A binder for the cysteine-rich CPCC domain-containing protein of Rhizobium fredii faces two kinds of chemistry at one site. Exposed aromatic rings offer a greasy surface to cover, while nearby glutamates are costly to take out of water without a polar partner. The structures here are computed rather than measured, so every effect on binding is a prediction.

Target sequence: MTGKGVQYFNLAASAASRRVEKDGYFACPCCDSYSLTEAGEWEICNVCGWEDDPAQEAVSDLAGGANKVSLLLARENYRLSGCSDPQKLNQRPKLP

Starting design, a 63-residue, three-helix minibinder: QNHMSRAFRRMLKAIIEKIVETSSSTKTIIKKLEKIIKILKKMKSEEAKAAVNILEGYLKILQ

The binder's helix 1 runs past the target's Glu38, Glu41 and Trp42 toward Phe9. Helix 2 meets target Val6 and Phe9, and helix 3 touches both aromatic regions and the target loop around Leu62. Each round makes substitutions in the parent, the best binder so far.

## Round 1: I54A

Binder Ile54, on helix 3, rests against target Trp42 and Ala66. What happens when I54A trims it to a methyl group?

Result: Predicted affinity increases, and this becomes the parent. Ala54 still touches Trp42 but no longer reaches Ala66. The space may be too tight for a branched isoleucine.

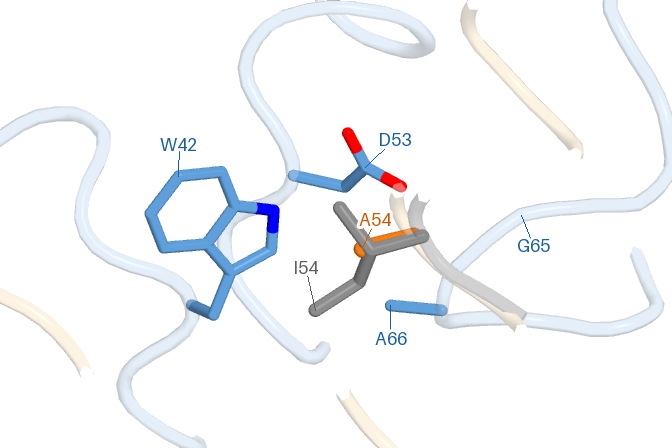
I54A beside target Trp42, Gly65 and Ala66, with the old side chain gray, the new one orange and target residues blue. Only one of the repeated predictions is pictured each time, with dashes for its possible hydrogen bonds; some don't hold up in repeat predictions, and the text doesn't count them.

## Round 2: T26D

Binder Thr26, on helix 2, only grazes target Val6. Does adding a negative charge with T26D matter?

Result: The variant scores level with the parent, which stays. Asp26 is just as marginal a neighbor of Val6, so its charge apparently finds no use.

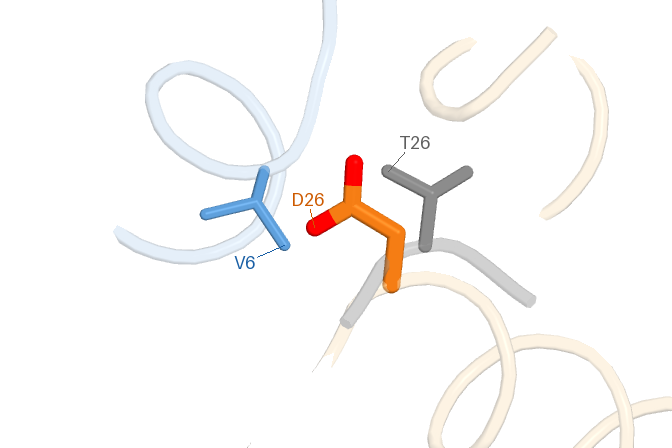
T26D near target Val6.

## Round 3: N2R/V20I/I61L

In the binder's opening loop, Asn2 touches target Glu43 and hydrogen-bonds to the Ile44 backbone. Val20 on helix 1 meets target Phe9, and Ile61 on helix 3 sits among target Gly5, Tyr8, Ala55, Val59 and Leu62. How does N2R/V20I/I61L fare?

Result: It scores below the parent and is dropped. Arg2 has no lasting contact and Leu61 loses Gly5, although Ile20 adds target Ala13 and binder Arg9 adds Glu43. The lost hydrogen bond is a plausible cost, but the three effects cannot be separated.

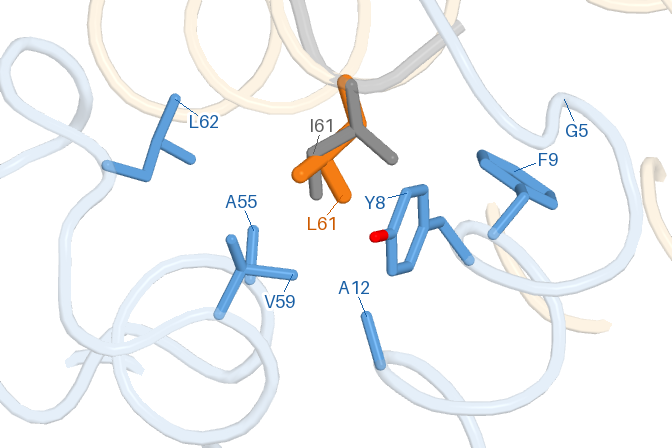
I61L among target Tyr8, Ala55, Val59 and Leu62.

## Round 4: A54N

Binder Ala54 touches only target Trp42. How does the larger, polar amide of A54N suit this spot?

Result: Predicted affinity decreases, so alanine stays. Asn54 reaches target Ala66 as well, and contacts shift elsewhere: binder Asn53 gains a hydrogen bond to the target Gly65 backbone, while binder Ile16 leaves Trp42. The amide may be nudging the binder out of place.

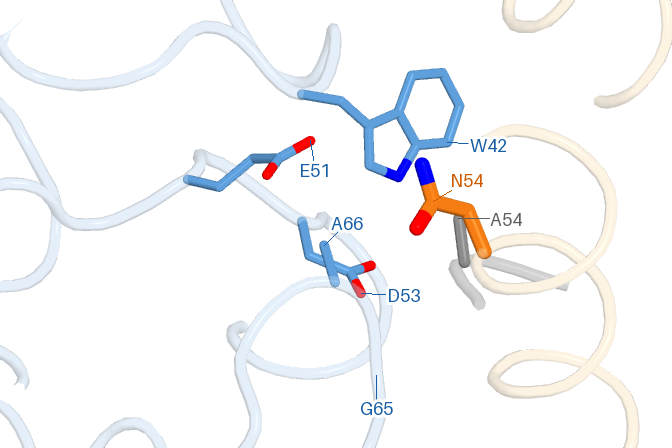
A54N with target Trp42, Glu51 and Ala66.

## Round 5: R9L

Binder Arg9, on helix 1, lies against target Glu41 and Trp42 and hydrogen-bonds to the Glu41 backbone. What does a purely hydrophobic side chain do in R9L?

Result: By the model, the variant is far less likely to bind, and it is discarded. It cannot be placed reliably on the target, so its contacts are unknown. Leucine lacks arginine's reach, charge and hydrogen-bond donors, any of which could matter at this acidic patch.

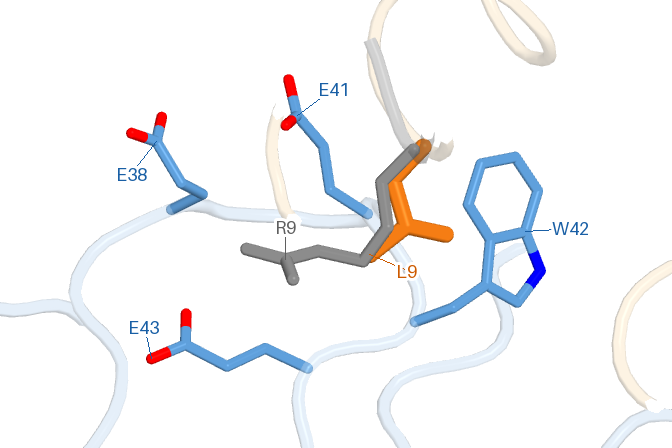
R9L, laid onto the parent's pose, near target Glu38, Glu41 and Trp42.

## Round 6: I29M

Binder Ile29, on helix 2, contacts target Val6 and Phe9. What follows when I29M makes it longer and unbranched?

Result: The variant scores above the parent and replaces it. Met29 keeps both partners, and binder Leu33 and Ile61 now reach Phe9, while binder Leu62 leaves target Gly5. Flexible methionine may let the helices settle around the ring.

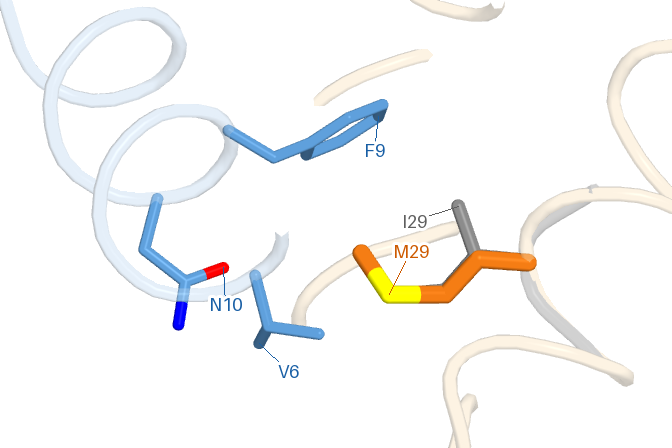
I29M beside target Val6, Phe9 and Asn10.

## Round 7: T26D/E56N/Y58W

In this parent, Thr26 leans on target Val6. On the binder's helix 3, Glu56 has no stable partner, and Tyr58 touches target Phe9, Ala12 and Ala55. What does T26D/E56N/Y58W bring?

Result: Predicted affinity increases, and all three substitutions carry forward. Asp26 meets target Gly3 and Lys4 and hydrogen-bonds to the backbone of Lys4 and Gly5. Trp58 trades Ala12 for target Tyr8, and Asn56 brushes target Gly64. Around Phe9, binder Glu17 comes into contact as Ile19 and Met29 withdraw.

Aspartate suits the free backbone NH groups at the start of a target helix. Yet T26D alone was neutral in an earlier parent, so any benefit probably depends on context, and no single substitution can take the credit.

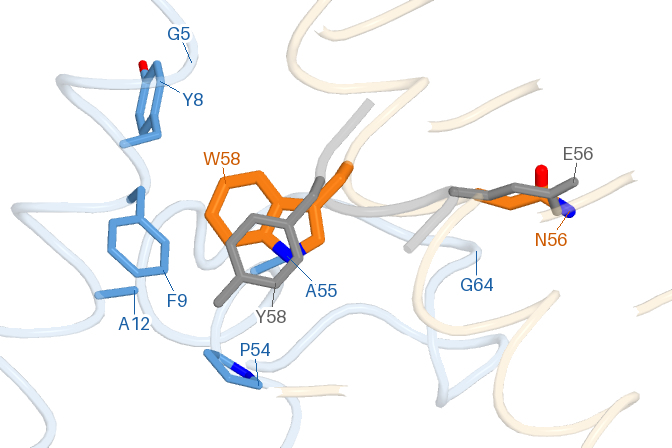
Y58W and E56N with target Tyr8, Phe9, Ala55 and Gly64.

## Round 8: N2Q/R10S/N53T

Binder Asn2 holds target Glu43 and the Ile44 backbone, and Arg10 on helix 1 forms salt bridges with target Glu38 and Glu41. Asn53 on helix 3 skims the target loop from Gly64 to Ala66. Where does N2Q/R10S/N53T land?

Result: It scores below the parent and is set aside. Gln2 preserves the hydrogen bond and Thr53 settles on Ala66, but Ser10 makes no lasting contact. The missing salt bridges are the likeliest cause, though R10S is not tested alone.

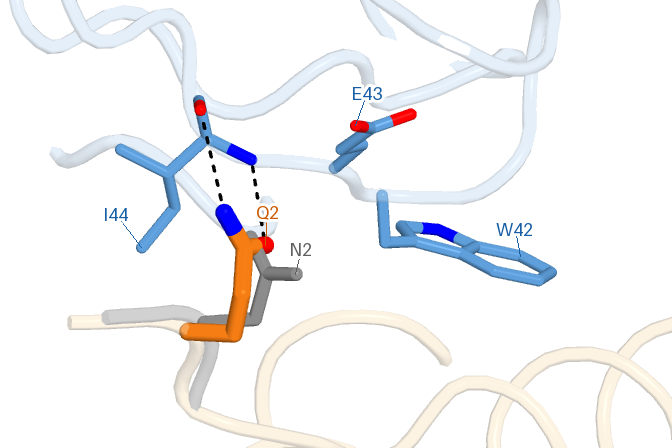
N2Q beside target Trp42, Glu43 and Ile44.

## Round 9: E17Y

Binder Glu17, on helix 1, lies against target Phe9. Does giving that ring an aromatic neighbor with E17Y change anything?

Result: Predicted affinity is essentially unchanged, and the parent stays. Tyr17 also touches Phe9, suggesting that this contact has no special need for a ring.

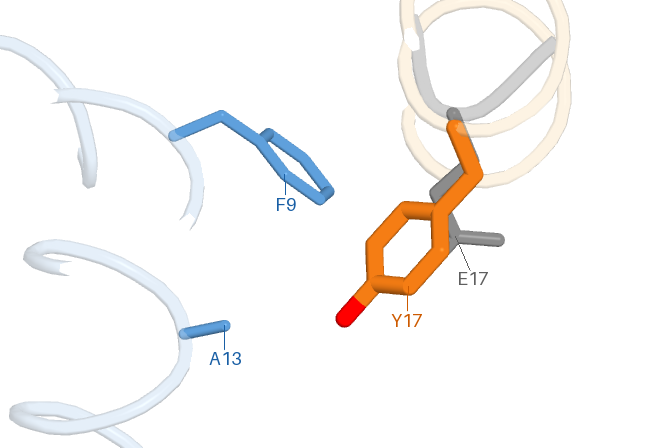
E17Y near target Phe9 and Ala13.

## Round 10: R10K/K35A/A54P

Binder Arg10 pairs with target Glu38 and Glu41, Lys35 on helix 2 has no regular target partner, and Ala54 touches target Trp42. What is the effect of R10K/K35A/A54P?

Result: The model finds the variant about as likely to bind, so the parent remains. Lys10 keeps both salt bridges, and compact Pro54 touches Trp42 and target Ala66. Each change seems tolerated, although opposing effects could cancel.

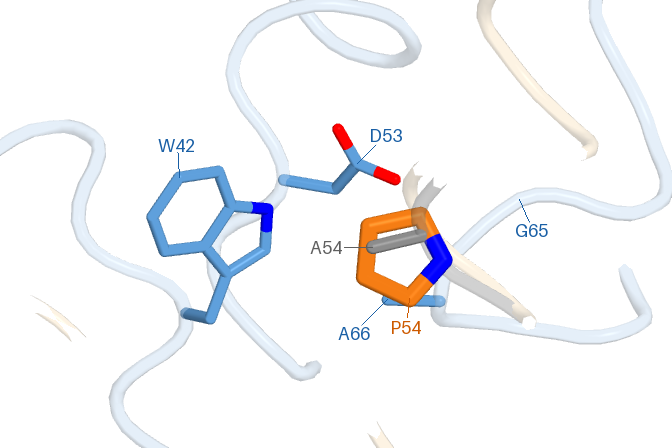
A54P beside target Trp42, Gly65 and Ala66.

## Round 11: R10K/A54E/N56R

Binder Arg10 again starts on the two target glutamates and Ala54 on target Trp42, with Asn56 at the edge of target Gly64. How does R10K/A54E/N56R compare?

Result: Predicted affinity decreases sharply, and the variant is dropped. Lys10 retains the salt bridges, and Arg56 finds no stable partner. Glu54 touches Trp42 and target Ala66 but sits close to target Glu51. Charge repulsion and crowding are likely culprits, though N56R may contribute.

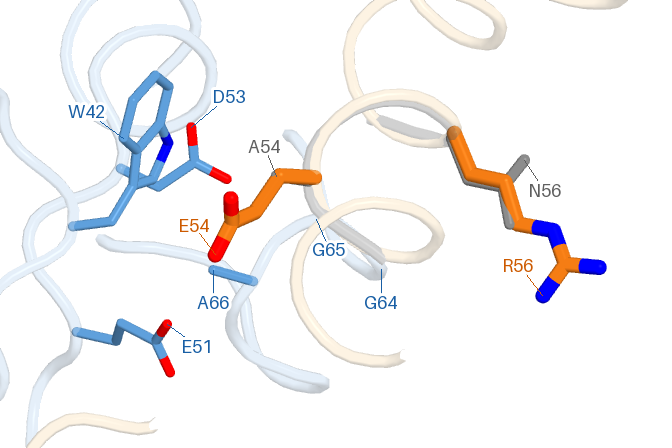
A54E and N56R with target Trp42, Glu51, Gly64 and Ala66.

## Round 12: N53Y

Binder Asn53 makes only glancing contact with target Gly64, Gly65 and Ala66. What does the larger side chain of N53Y do?

Result: It scores about even with the parent and is not kept. Tyr53 engages the loop no more closely, so its bulk probably lies outside the interface.

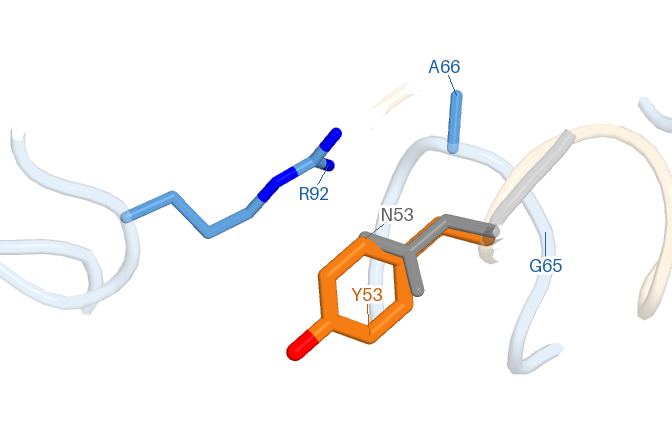
N53Y near target Gly65, Ala66 and Arg92.

## Round 13: R9N

Binder Arg9 now has a salt bridge to target Glu38, besides its Glu41 backbone hydrogen bond and Trp42 contact. How does the short, neutral amide of R9N serve?

Result: The variant scores far below the parent, so arginine stays. Asn9 keeps the hydrogen bond and Trp42 contact but loses the salt bridge. Binder Arg10 also loses its bridge to Glu41, and binder Lys13 its packing there. Hydrogen bonding alone appears insufficient without arginine's length and charge.

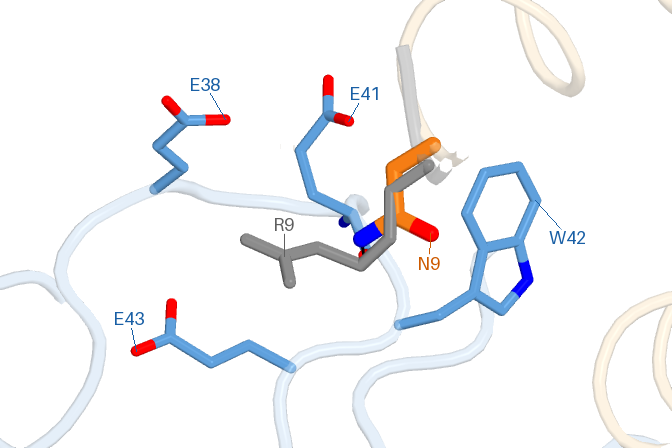
R9N with target Glu38, Glu41 and Trp42.

## Round 14: Q1T/R9Y/I61M

Gln1, at the binder's tip, grazes target Ile44, and Arg9 engages target Glu38, Glu41 and Trp42. Binder Ile61 nestles among target Tyr8, Ala55, Val59 and Leu62, its backbone hydrogen-bonded to target Lys4. What comes of Q1T/R9Y/I61M?

Result: Binding is far less likely by the model, and the parent stands. No dependable arrangement of the complex emerges, so contacts cannot explain the drop. The earlier single substitutions make losing Arg9 the main suspect.

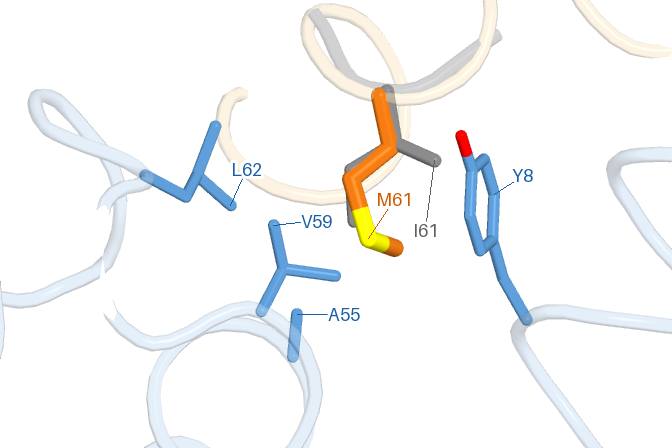
I61M with target Tyr8, Ala55, Val59 and Leu62.

## Round 15: I61Q

Binder Ile61 occupies the pocket formed by target Tyr8, Ala55, Val59 and Leu62. What if I61Q puts a longer, polar side chain there?

Result: Predicted affinity decreases steeply, and isoleucine stays. Gln61 loses Ala55 and the backbone hydrogen bond to target Lys4, although binder Leu62 now touches Lys4. An amide is probably a poor match for this largely nonpolar pocket.

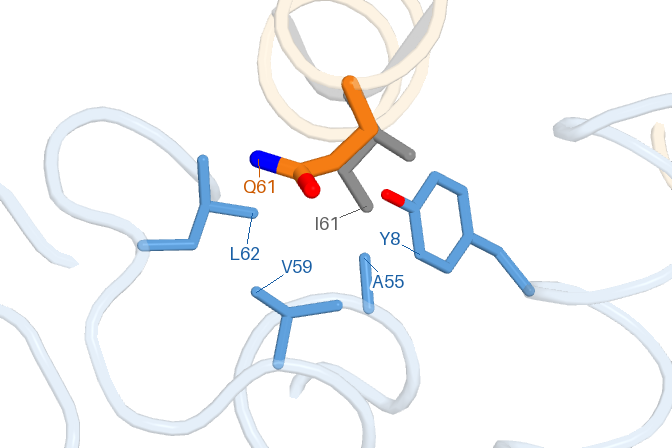
I61Q among target Tyr8, Ala55, Val59 and Leu62.

## Round 16: I61S

Binder Ile61 starts with the same pocket contacts. How does a small polar residue behave in I61S?

Result: This variant also scores far below the parent and is discarded. Ser61 retains only target Tyr8 and Leu62, and the hydrogen bond to target Lys4 disappears. Serine likely leaves the pocket underfilled.

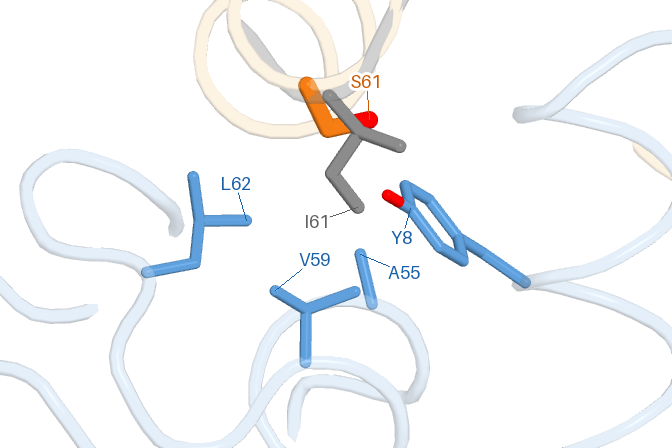
I61S among target Tyr8, Ala55, Val59 and Leu62.

## Round 17: A54L

Binder Ala54 presents its methyl group to target Trp42. What does more hydrocarbon do in A54L?

Result: Predicted affinity decreases greatly, so alanine remains. Leu54 adds target Ala66, while binder Lys13 stops packing against target Glu41. Proline reached Ala66 without evident cost, so the problem is more plausibly bulk than that contact itself.

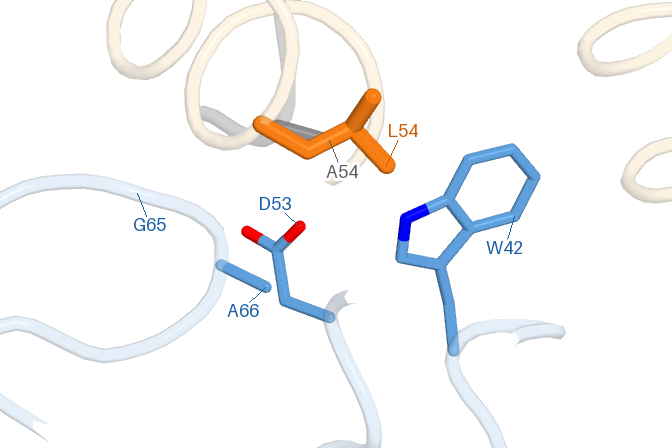
A54L beside target Trp42, Gly65 and Ala66.

## What this target wants

The best design comes from round 7 and carries T26D/I29M/I54A/E56N/Y58W. It scores far above the starting design, with a confidently predicted interface.

Final sequence: QNHMSRAFRRMLKAIIEKIVETSSSDKTMIKKLEKIIKILKKMKSEEAKAAVNALNGWLKILQ

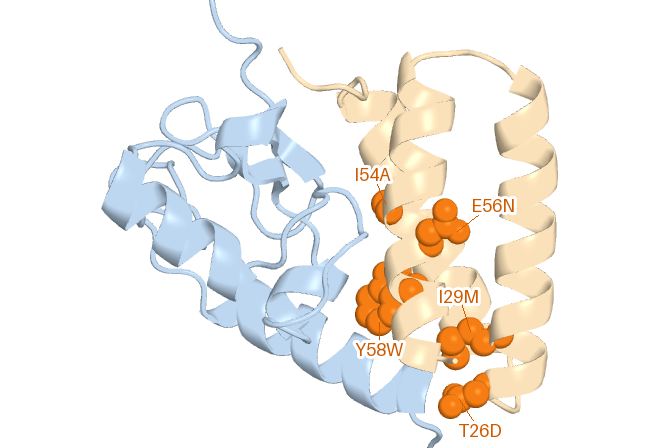
The whole final complex, with the target pale blue, the binder pale orange and side chains that differ from the start as orange spheres.

The predictions favor long, positive side chains on helix 1 facing target Glu38 and Glu41. Binder Arg9 is central, since every variant replacing it falls far behind. Arg10 and Lys13 complete the salt bridges, and lysine appears acceptable at position 10. Binder Met4, Leu12 and Ile16 help cover target Trp42, while binder position 54 does best when compact, as alanine or perhaps proline.

On the hydrophobic side, the model favors binder Ile61 in the pocket of target Tyr8, Ala55, Val59 and Leu62, and methionine at binder position 29. Binder Trp58 against target Tyr8 and Phe9, and Asp26 at the start of that target helix, are favored as a set with Asn56. An amide at binder position 2 maintains the hydrogen bond to target Ile44.

Tyrosine at binder position 17 or 53 brings no predicted gain. The changes the predictions argue against are removing positive charge from the acidic patch, putting a polar residue at 61, and adding bulk or negative charge at 54.